Designing a minibinder against a DUF2116 family Zn-ribbon protein

The surface we are looking at is a set of strands and their adjoining loops in the C-terminal half of a DUF2116 family Zn-ribbon domain-containing protein from Flavobacteriia. A 79-residue minibinder covers it with its first helix and the loop leading into that helix. Every structure here, and every gain, loss or tie, is a computational estimate rather than a measurement.

Here is the target: MEKVCLCCKEKIKGRSDKKFCGDACRNEFHNTQNSPYNSLVRNTNRRLKKNYRILAEVALVGGKGRITKSNLIHKGFFFDLFTSIYKTQKGNDYYFIYDLGYLKIAPDLFVVVQKFK

And here is the starting binder: QPPYALQFPNPADEFYFDQKMRRGKAEYERRGRSREAFEEAYEEVERFLRRRGLSLAEVFGAPSEDEARRAFRRFLNAQ

Computed backbone of the complex, before any changes:
Amino acid sequence: MEKVCLCCKEKIKGRSDKKFCGDACRNEFHNTQNSPYNSLVRNTNRRLKKNYRILAEVALVGGKGRITKSNLIHKGFFFDLFTSIYKTQKGNDYYFIYDLGYLKIAPDLFVVVQKFK
Amino acid sequence: QPPYALQFPNPADEFYFDQKMRRGKAEYERRGRSREAFEEAYEEVERFLRRRGLSLAEVFGAPSEDEARRAFRRFLNAQ
């Protein structure tokens, strides 16, 4: 890998231990890396992505859109982490991670749905 | 009071029907509640149900398709 600035990714010249093209980039990089909000957002996004991949697998493979609660627990699904709730006219609350949603239809059974575009 | 009474054989179809109903209502309103917009919304919902072996009359618990069509019109025009 060529020697590049850790902040702006431009090639840099100088000593082999030089990490930034200048003081502005060094300061910006450290401010960004040390932000407690960035850590929280990254960790939350990681957990959301895991939930989403689990639901996407159910929605795409098999084509039936069903999964047991036991299987969701086994896959490490975070039941308290979602982005929105869709309430149908009959009053069913679907919990959504972006465009994929789930609803408990029996004690150990969930249905998975995908929003229309 | 929900606009429809039928328990869908496939639970996911209730969600997809509900979403189609809401999108159809929004599009109908956007087009000024025109006769053409009504007909297109009705045909889209009827087609969705027919492909799944259902009729609008069954979903609304109506005695006929004409009654179901009138109920659908009431749904589209409701606030």

Each mutant is built on the best design so far, which I call the template, and is compared with it.

We begin with asparagine in place of Pro3 and glutamate in place of Arg23. According to the prediction, the binder holds the target about as well as before. Position 3 leaves the target's Gln89, while glutamate only grazes target Phe116 and lacks arginine's hydrogen bond to the Lys117 backbone. These peripheral contacts seem dispensable, and the template stays.

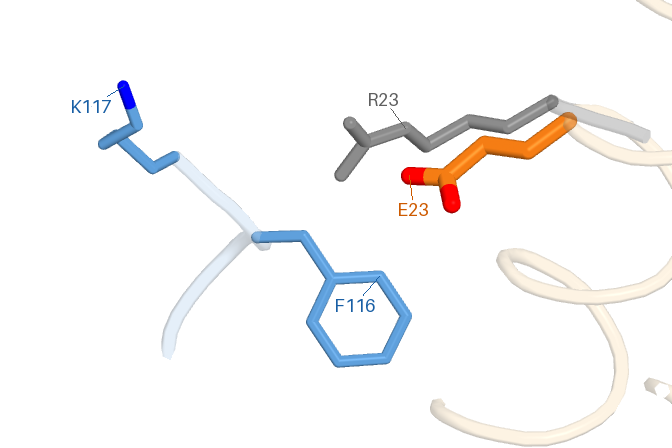
Glutamate in place of Arg23 near target Phe116 and Lys117; in all close-ups the old side chain is gray, the new one orange and the target's residues blue. Throughout, dashed lines are the polar contacts of just the one model drawn; the description keeps to bonds found in a majority of the models.

Next come valine in place of Phe15 and histidine in place of Asp18, which seem very unfavorable to predicted binding. The mutant cannot be placed reliably on the target. In the template, Phe15 nestles among the target's Tyr86, Tyr94, Phe96, Val113 and Lys115, and Asp18 hydrogen-bonds to Tyr86 and the Gln89 backbone. Disturbing either could be costly.

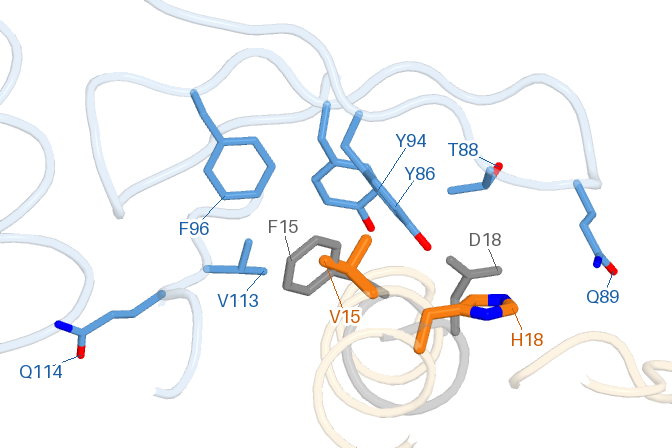
Valine in place of Phe15 and histidine in place of Asp18, with target Tyr86, Gln89, Tyr94, Phe96 and Val113.

With isoleucine in place of Pro11 and arginine in place of Gln19, computed affinity roughly matches the template's. Isoleucine extends proline's contact with target Ile105 to Leu103 and Val111, and its backbone bonds to Tyr94. Arginine bonds to the target backbone at Lys115 instead of Phe116, and binder Tyr16 and Lys20 lose touch with Phe116. Gains and losses may cancel, and neither edit is kept.

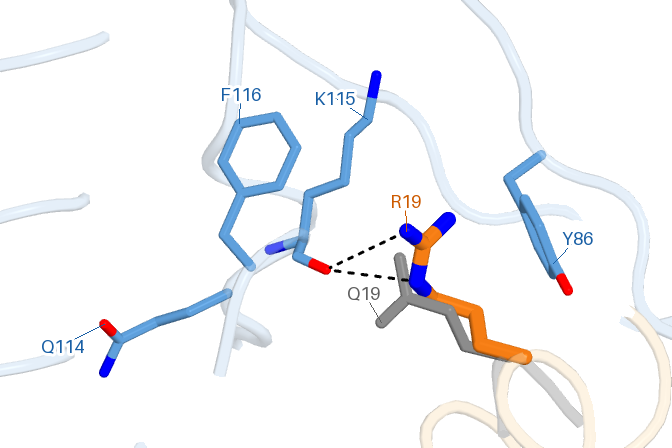
Arginine in place of Gln19, with target Tyr86, Lys115 and Phe116.

If we engineer in glutamate in place of Ala12 and tyrosine in place of Phe75, the target is predicted to find a tighter partner. Both old residues hardly reached it. Now glutamate forms a salt bridge with target Arg66, and the tyrosine, on the fourth helix, lies against target Gln89 and hydrogen-bonds to it. Either polar pairing could explain the gain, and both edits enter the template.

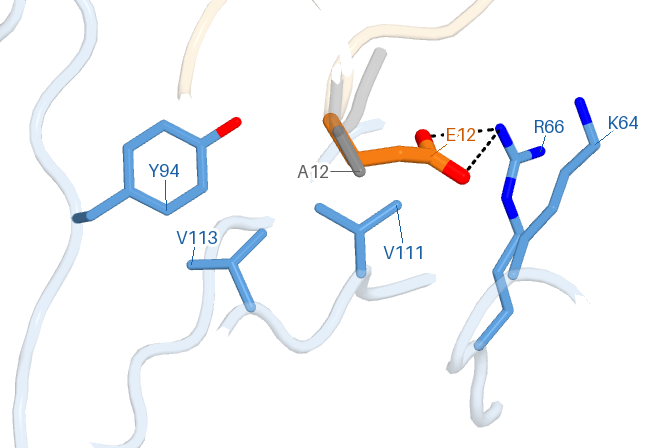
Glutamate in place of Ala12, with target Arg66, Tyr94, Val111 and Val113.

Adding isoleucine in place of Ala5 and tyrosine in place of Phe15 should, by the calculation, weaken binding. No trustworthy arrangement emerges. Ala5 had a backbone hydrogen bond to target Lys90, which a branched side chain might disturb. Alternatively, the largely nonpolar patch around Phe15 may not welcome a hydroxyl.

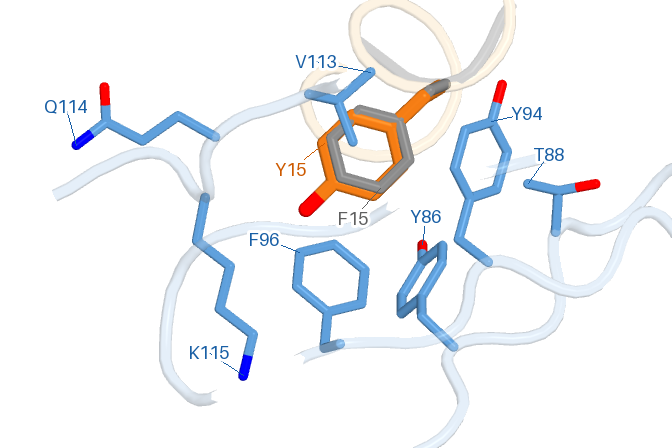
Tyrosine in place of Phe15, with target Tyr86, Tyr94, Phe96 and Val113.

Now take glutamate in place of Leu6 and glycine in place of Tyr16. The prediction makes this binder much worse at holding the target, and leaves its position uncertain. Leu6 bonded through its backbone to target Lys90, while Tyr16 covered target Val113 and Phe116 and bonded to the Gln114 backbone. Glycine removes that ring and tends to loosen a helix, though the new loop charge may also matter.

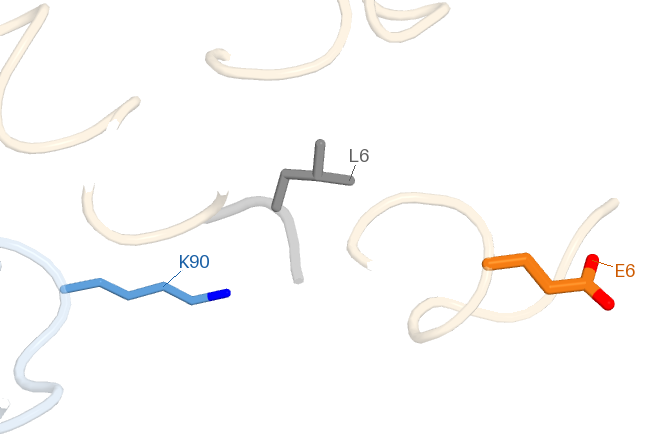
Glutamate in place of Leu6, laid onto the earlier design's pose, with target Lys90.

Histidine in place of Phe15, together with histidine in place of Arg23, seems highly unfavorable in the model. We get no dependable complex to inspect. Since giving up Arg23 and its contacts at the target's tail was tolerated earlier, I suspect position 15, where a smaller, polar ring would suit the aromatic patch poorly.

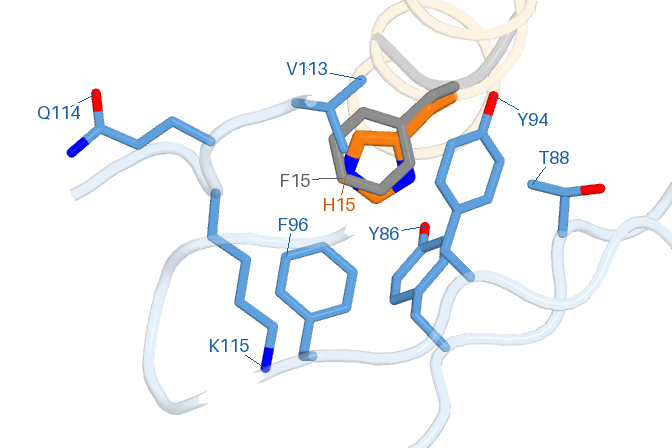
Histidine in place of Phe15, laid onto the earlier design's pose, with target Tyr86, Tyr94, Phe96 and Val113.

For phenylalanine in place of Tyr4, predicted affinity is about level with the template's. The ring still rests against target Gln89, though no longer Lys90, and binder Arg22 picks up a hydrogen bond to target Tyr86. The hydroxyl at this loop position apparently adds little. We stay with tyrosine.

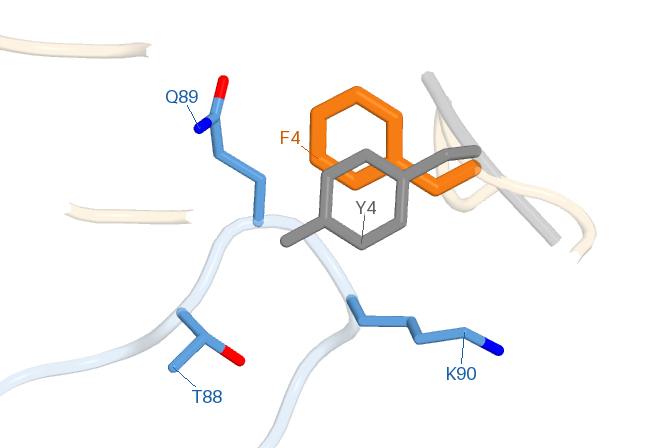
Phenylalanine in place of Tyr4, with target Gln89 and Lys90.

Give the binder glutamate in place of Gln7 and leucine in place of Val45, and the target is expected to find it a tighter partner. Gln7 only brushed target Lys90 in the template, whereas glutamate, of similar size but negative, makes a salt bridge with it. Position 45, in the second helix, has no lasting contact either way. The charge pair is the likelier explanation, and we carry both edits forward.

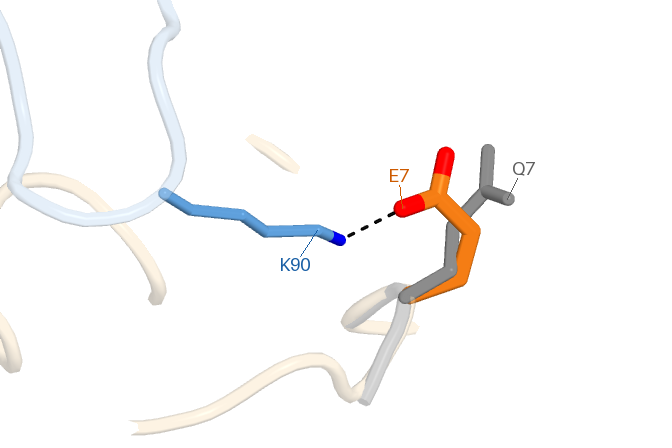
Glutamate in place of Gln7, with target Lys90.

Introducing alanine in place of Pro11 and valine in place of Ala62 should make modelled binding weaker. Alanine keeps the backbone bond to target Tyr94 but no longer reaches Ile105, and binder Phe15 and Lys20 lose contact with the target's tail. Proline and isoleucine both reach Ile105, so some nonpolar bulk may be useful here. Position 62 is off the interface but could act indirectly.

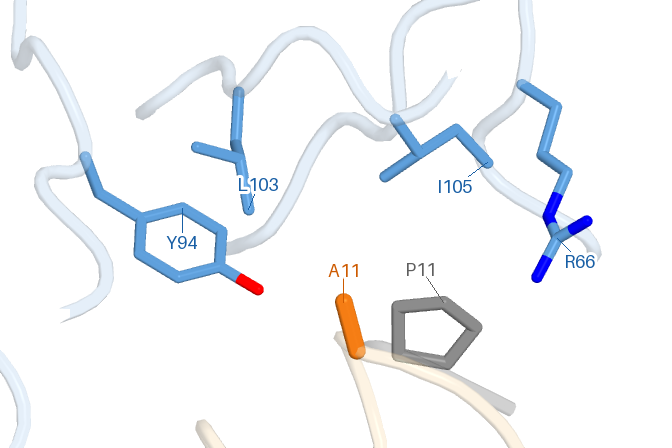
Alanine in place of Pro11, with target Tyr94, Leu103 and Ile105.

According to the prediction, phenylalanine in place of Leu6 makes the binder better at holding the target. Its own contact, a backbone bond to target Lys90, is unchanged. Nearby, binder Glu14 gains a salt bridge to that lysine while binder Ala5 loses its bond to it. The ring may reposition the loop, although its contacts don't show how. This mutant becomes the template.

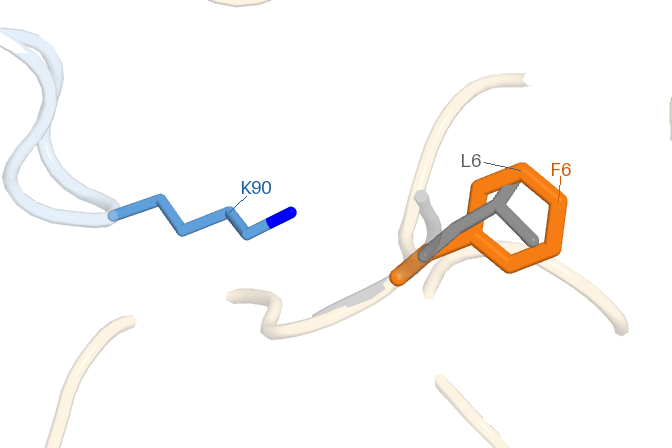
Phenylalanine in place of Leu6, with target Lys90.

Proline in place of Glu7, paired with histidine in place of Phe15, appears strongly unfavorable to computed binding. The model settles on no credible placement. Proline cannot form glutamate's salt bridge to target Lys90, and it constrains the loop. Histidine at 15 also featured in an earlier large drop with a different partner edit, which strengthens the suspicion that the aromatic patch prefers phenylalanine.

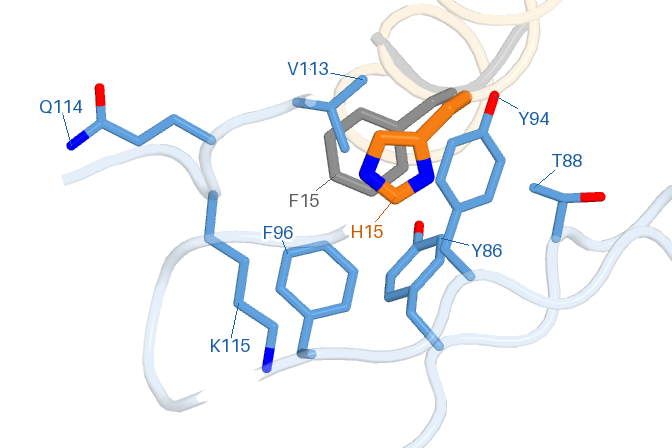
Histidine in place of Phe15, laid onto the earlier design's pose, with target Tyr86, Tyr94, Phe96 and Val113.

With leucine in place of Phe6 and leucine in place of Glu58, predicted affinity falls below the template's. Position 6 keeps its backbone bond to target Lys90, position 58 stays clear of the target, and binder Gln19 loses its backbone bond to target Tyr86. The drop fits with undoing the phenylalanine edit, although Leu58 may contribute.

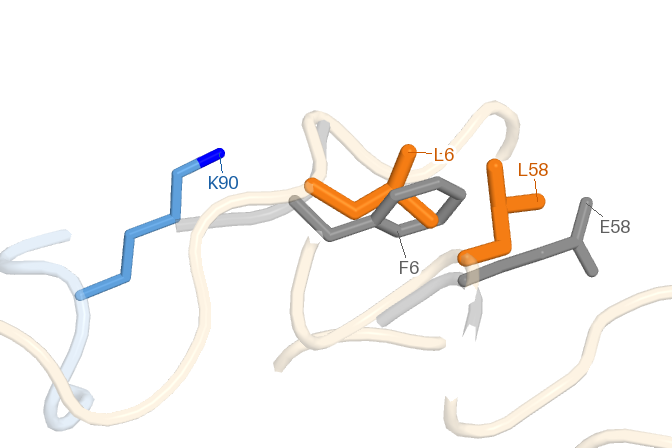
Leucine in place of both Phe6 and Glu58, with target Lys90.

If we install glutamine in place of Glu12 and glutamine in place of Tyr75, the target is predicted to find a looser partner. Gln12 bonds to the target backbone at Lys64 and Gly65, but the Arg66 salt bridge is gone. Gln75 scarcely reaches target Gln89, and binder Glu14 loses its bridge to target Lys90. The new neutral hydrogen bonds apparently cannot make up for these losses.

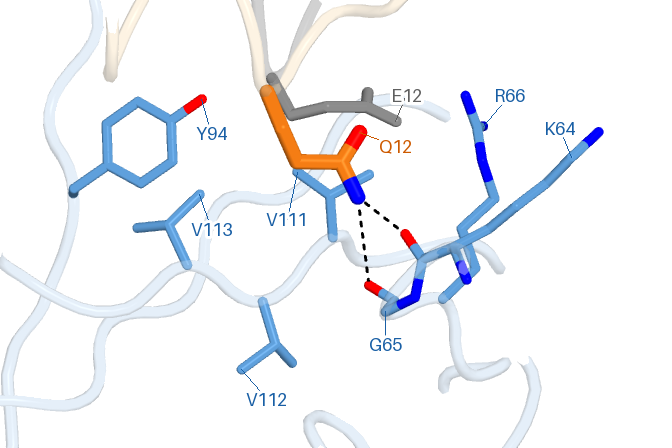
Glutamine in place of Glu12, with target Lys64, Gly65, Arg66 and Val111.

Adding histidine in place of Tyr4 and phenylalanine in place of Glu12 is expected to weaken binding greatly. Where this mutant sits is unresolved. Tyr4 lay against target Lys90, and Glu12 paired with target Arg66 beside Val111. Alanine and glutamine at 12 both allowed a complex, so lost charge alone seems insufficient; crowding by the ring, or the histidine, may add to it.

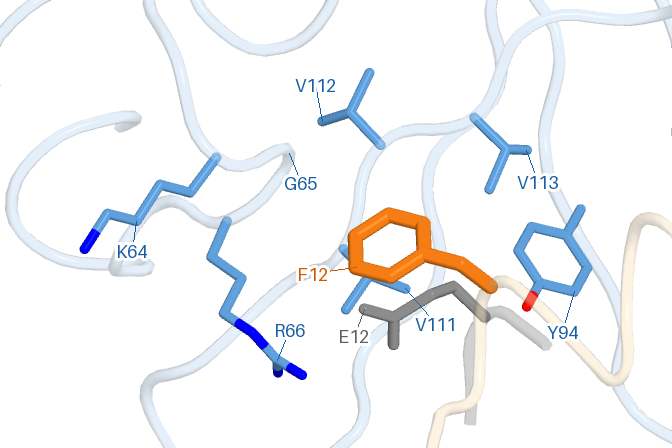
Phenylalanine in place of Glu12, with target Lys64, Arg66, Val111 and Val113.

The prediction says that glutamine in place of Glu7 and serine in place of Tyr75 leave the binder far worse at holding the target. Serine falls short of target Gln89, and both binder Gln7 and Glu14 are left without salt bridges to target Lys90. The mutant loosens its hold on neighboring residues of one target loop, which plausibly explains the size of the drop.

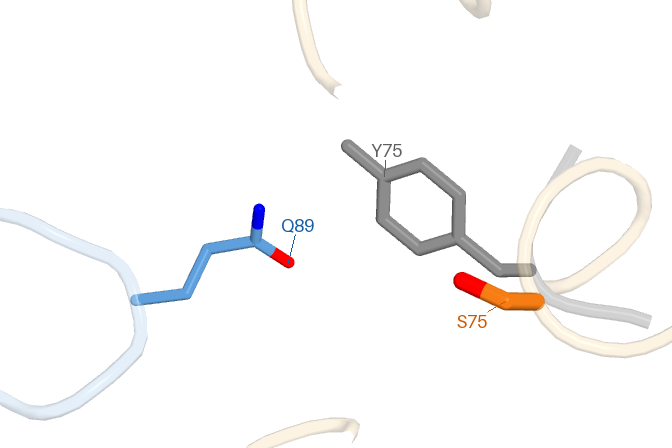
Serine in place of Tyr75, with target Gln89.

Aspartate in place of Glu14 and serine in place of Arg22 seem unfavorable to modelled binding. Aspartate still pairs with target Lys90, but it is a carbon shorter and misses the hydrogen bonds to Thr88 and Asn92. Serine gives up arginine's bond to the target's Lys87 backbone and only skims Gln89. Reach may matter at both positions.

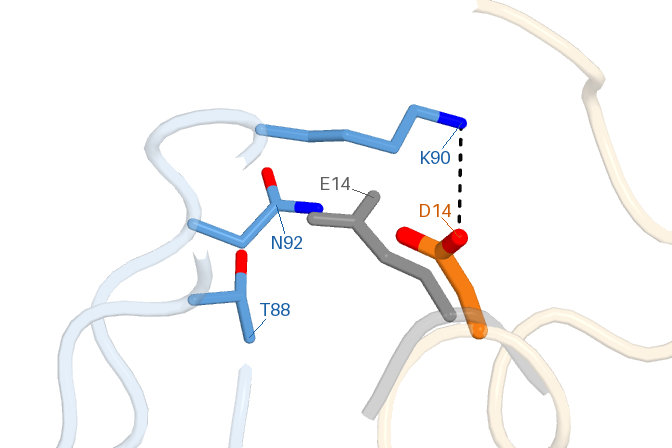
Aspartate in place of Glu14, with target Thr88, Lys90 and Asn92.

With glutamate in place of Pro9 and lysine in place of Arg22, computed affinity rises above the template's. Lysine preserves the contacts with target Lys87 and Gln89 and also leans against Tyr86. Position 9 makes no persistent contact, yet the backbones of binder Tyr4 and Ala5 now bond to target Lys90, while binder Glu14 loses its salt bridge there. Removing proline may let the loop settle, or the lysine may fit better. Both edits join the template.

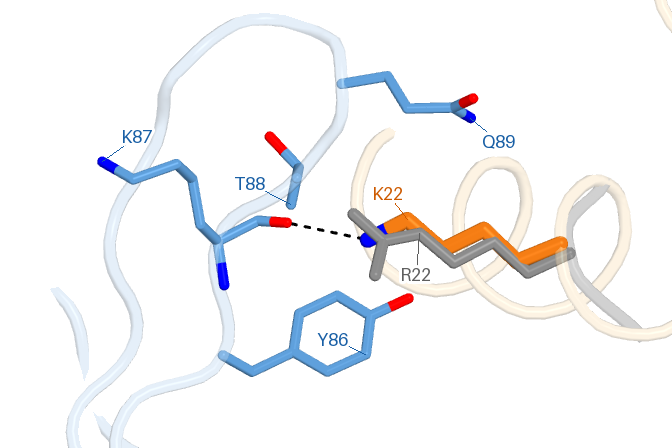
Lysine in place of Arg22, with target Tyr86, Lys87 and Gln89.

If we put glycine in place of Glu14, the target is predicted to find a much looser partner. The hydrogen bonds to target Thr88 and Asn92 vanish, as do the backbone bonds from binder Ala5 and Phe6 to target Lys90. A new bond from binder Asn10 to target Arg66 does not compensate. This edit stands alone, so position 14 matters, probably as an anchor for the interface, though glycine may also weaken the helix.

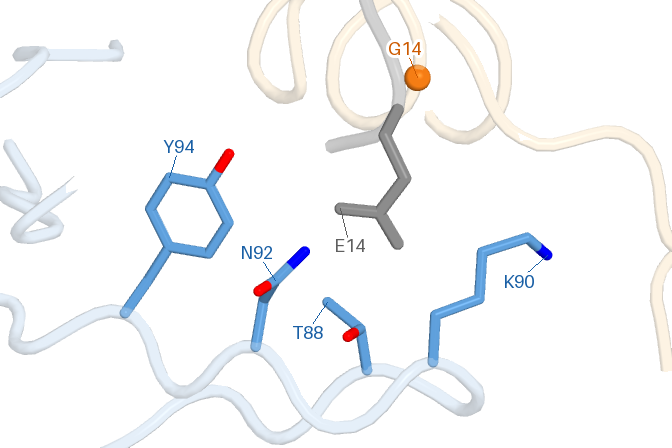
Glycine in place of Glu14, with target Thr88, Lys90 and Asn92.

The best design overall is therefore the template carrying Phe6, Glu7, Glu9, Glu12, Lys22, Leu45 and Tyr75. It is predicted to bind far better than the starting binder, and its interface is modelled with confidence.

Its sequence is: QPPYAFEFENPEDEFYFDQKMKRGKAEYERRGRSREAFEEAYEELERFLRRRGLSLAEVFGAPSEDEARRAFRRYLNAQ

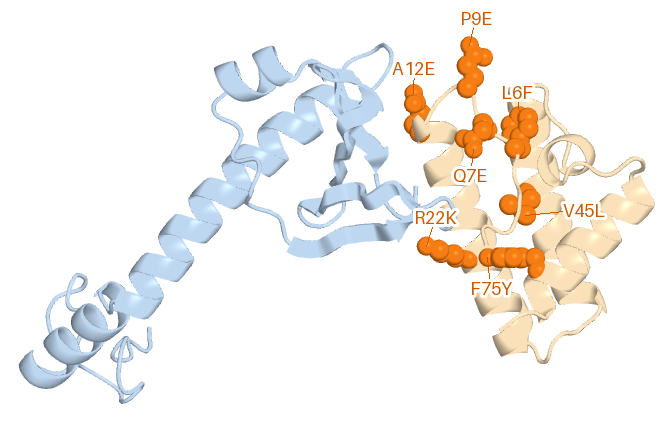
The whole final complex, with the target pale blue, the binder pale orange and the side chains that differ from the start as orange spheres.

So what does this target want? The predictions favor phenylalanine at binder position 15, against the target's Tyr86, Tyr94, Phe96 and Val113, and a full-length glutamate at 14, reaching Thr88 and Asn92. Around these, they favor binder glutamates at 7 and 12 facing target Lys90 and Arg66, tyrosine at 75 meeting Gln89, and a long basic side chain at 22 reaching the Lys87 backbone. They also favor phenylalanine at 6, in a loop whose backbone holds Lys90, and some nonpolar bulk at 11 beside Ile105. Binder Tyr16 and Asp18 look worth keeping, while 3, 19 and 23 tolerate some change.

The predictions argue against shortening Glu14, neutralizing the glutamates at 7 and 12, shrinking Tyr75, putting glycine in the binding helix, or giving position 15 a smaller or more polar side chain. Apart from the results at positions 6 and 14, these preferences rest on paired edits, so their individual weight remains an inference.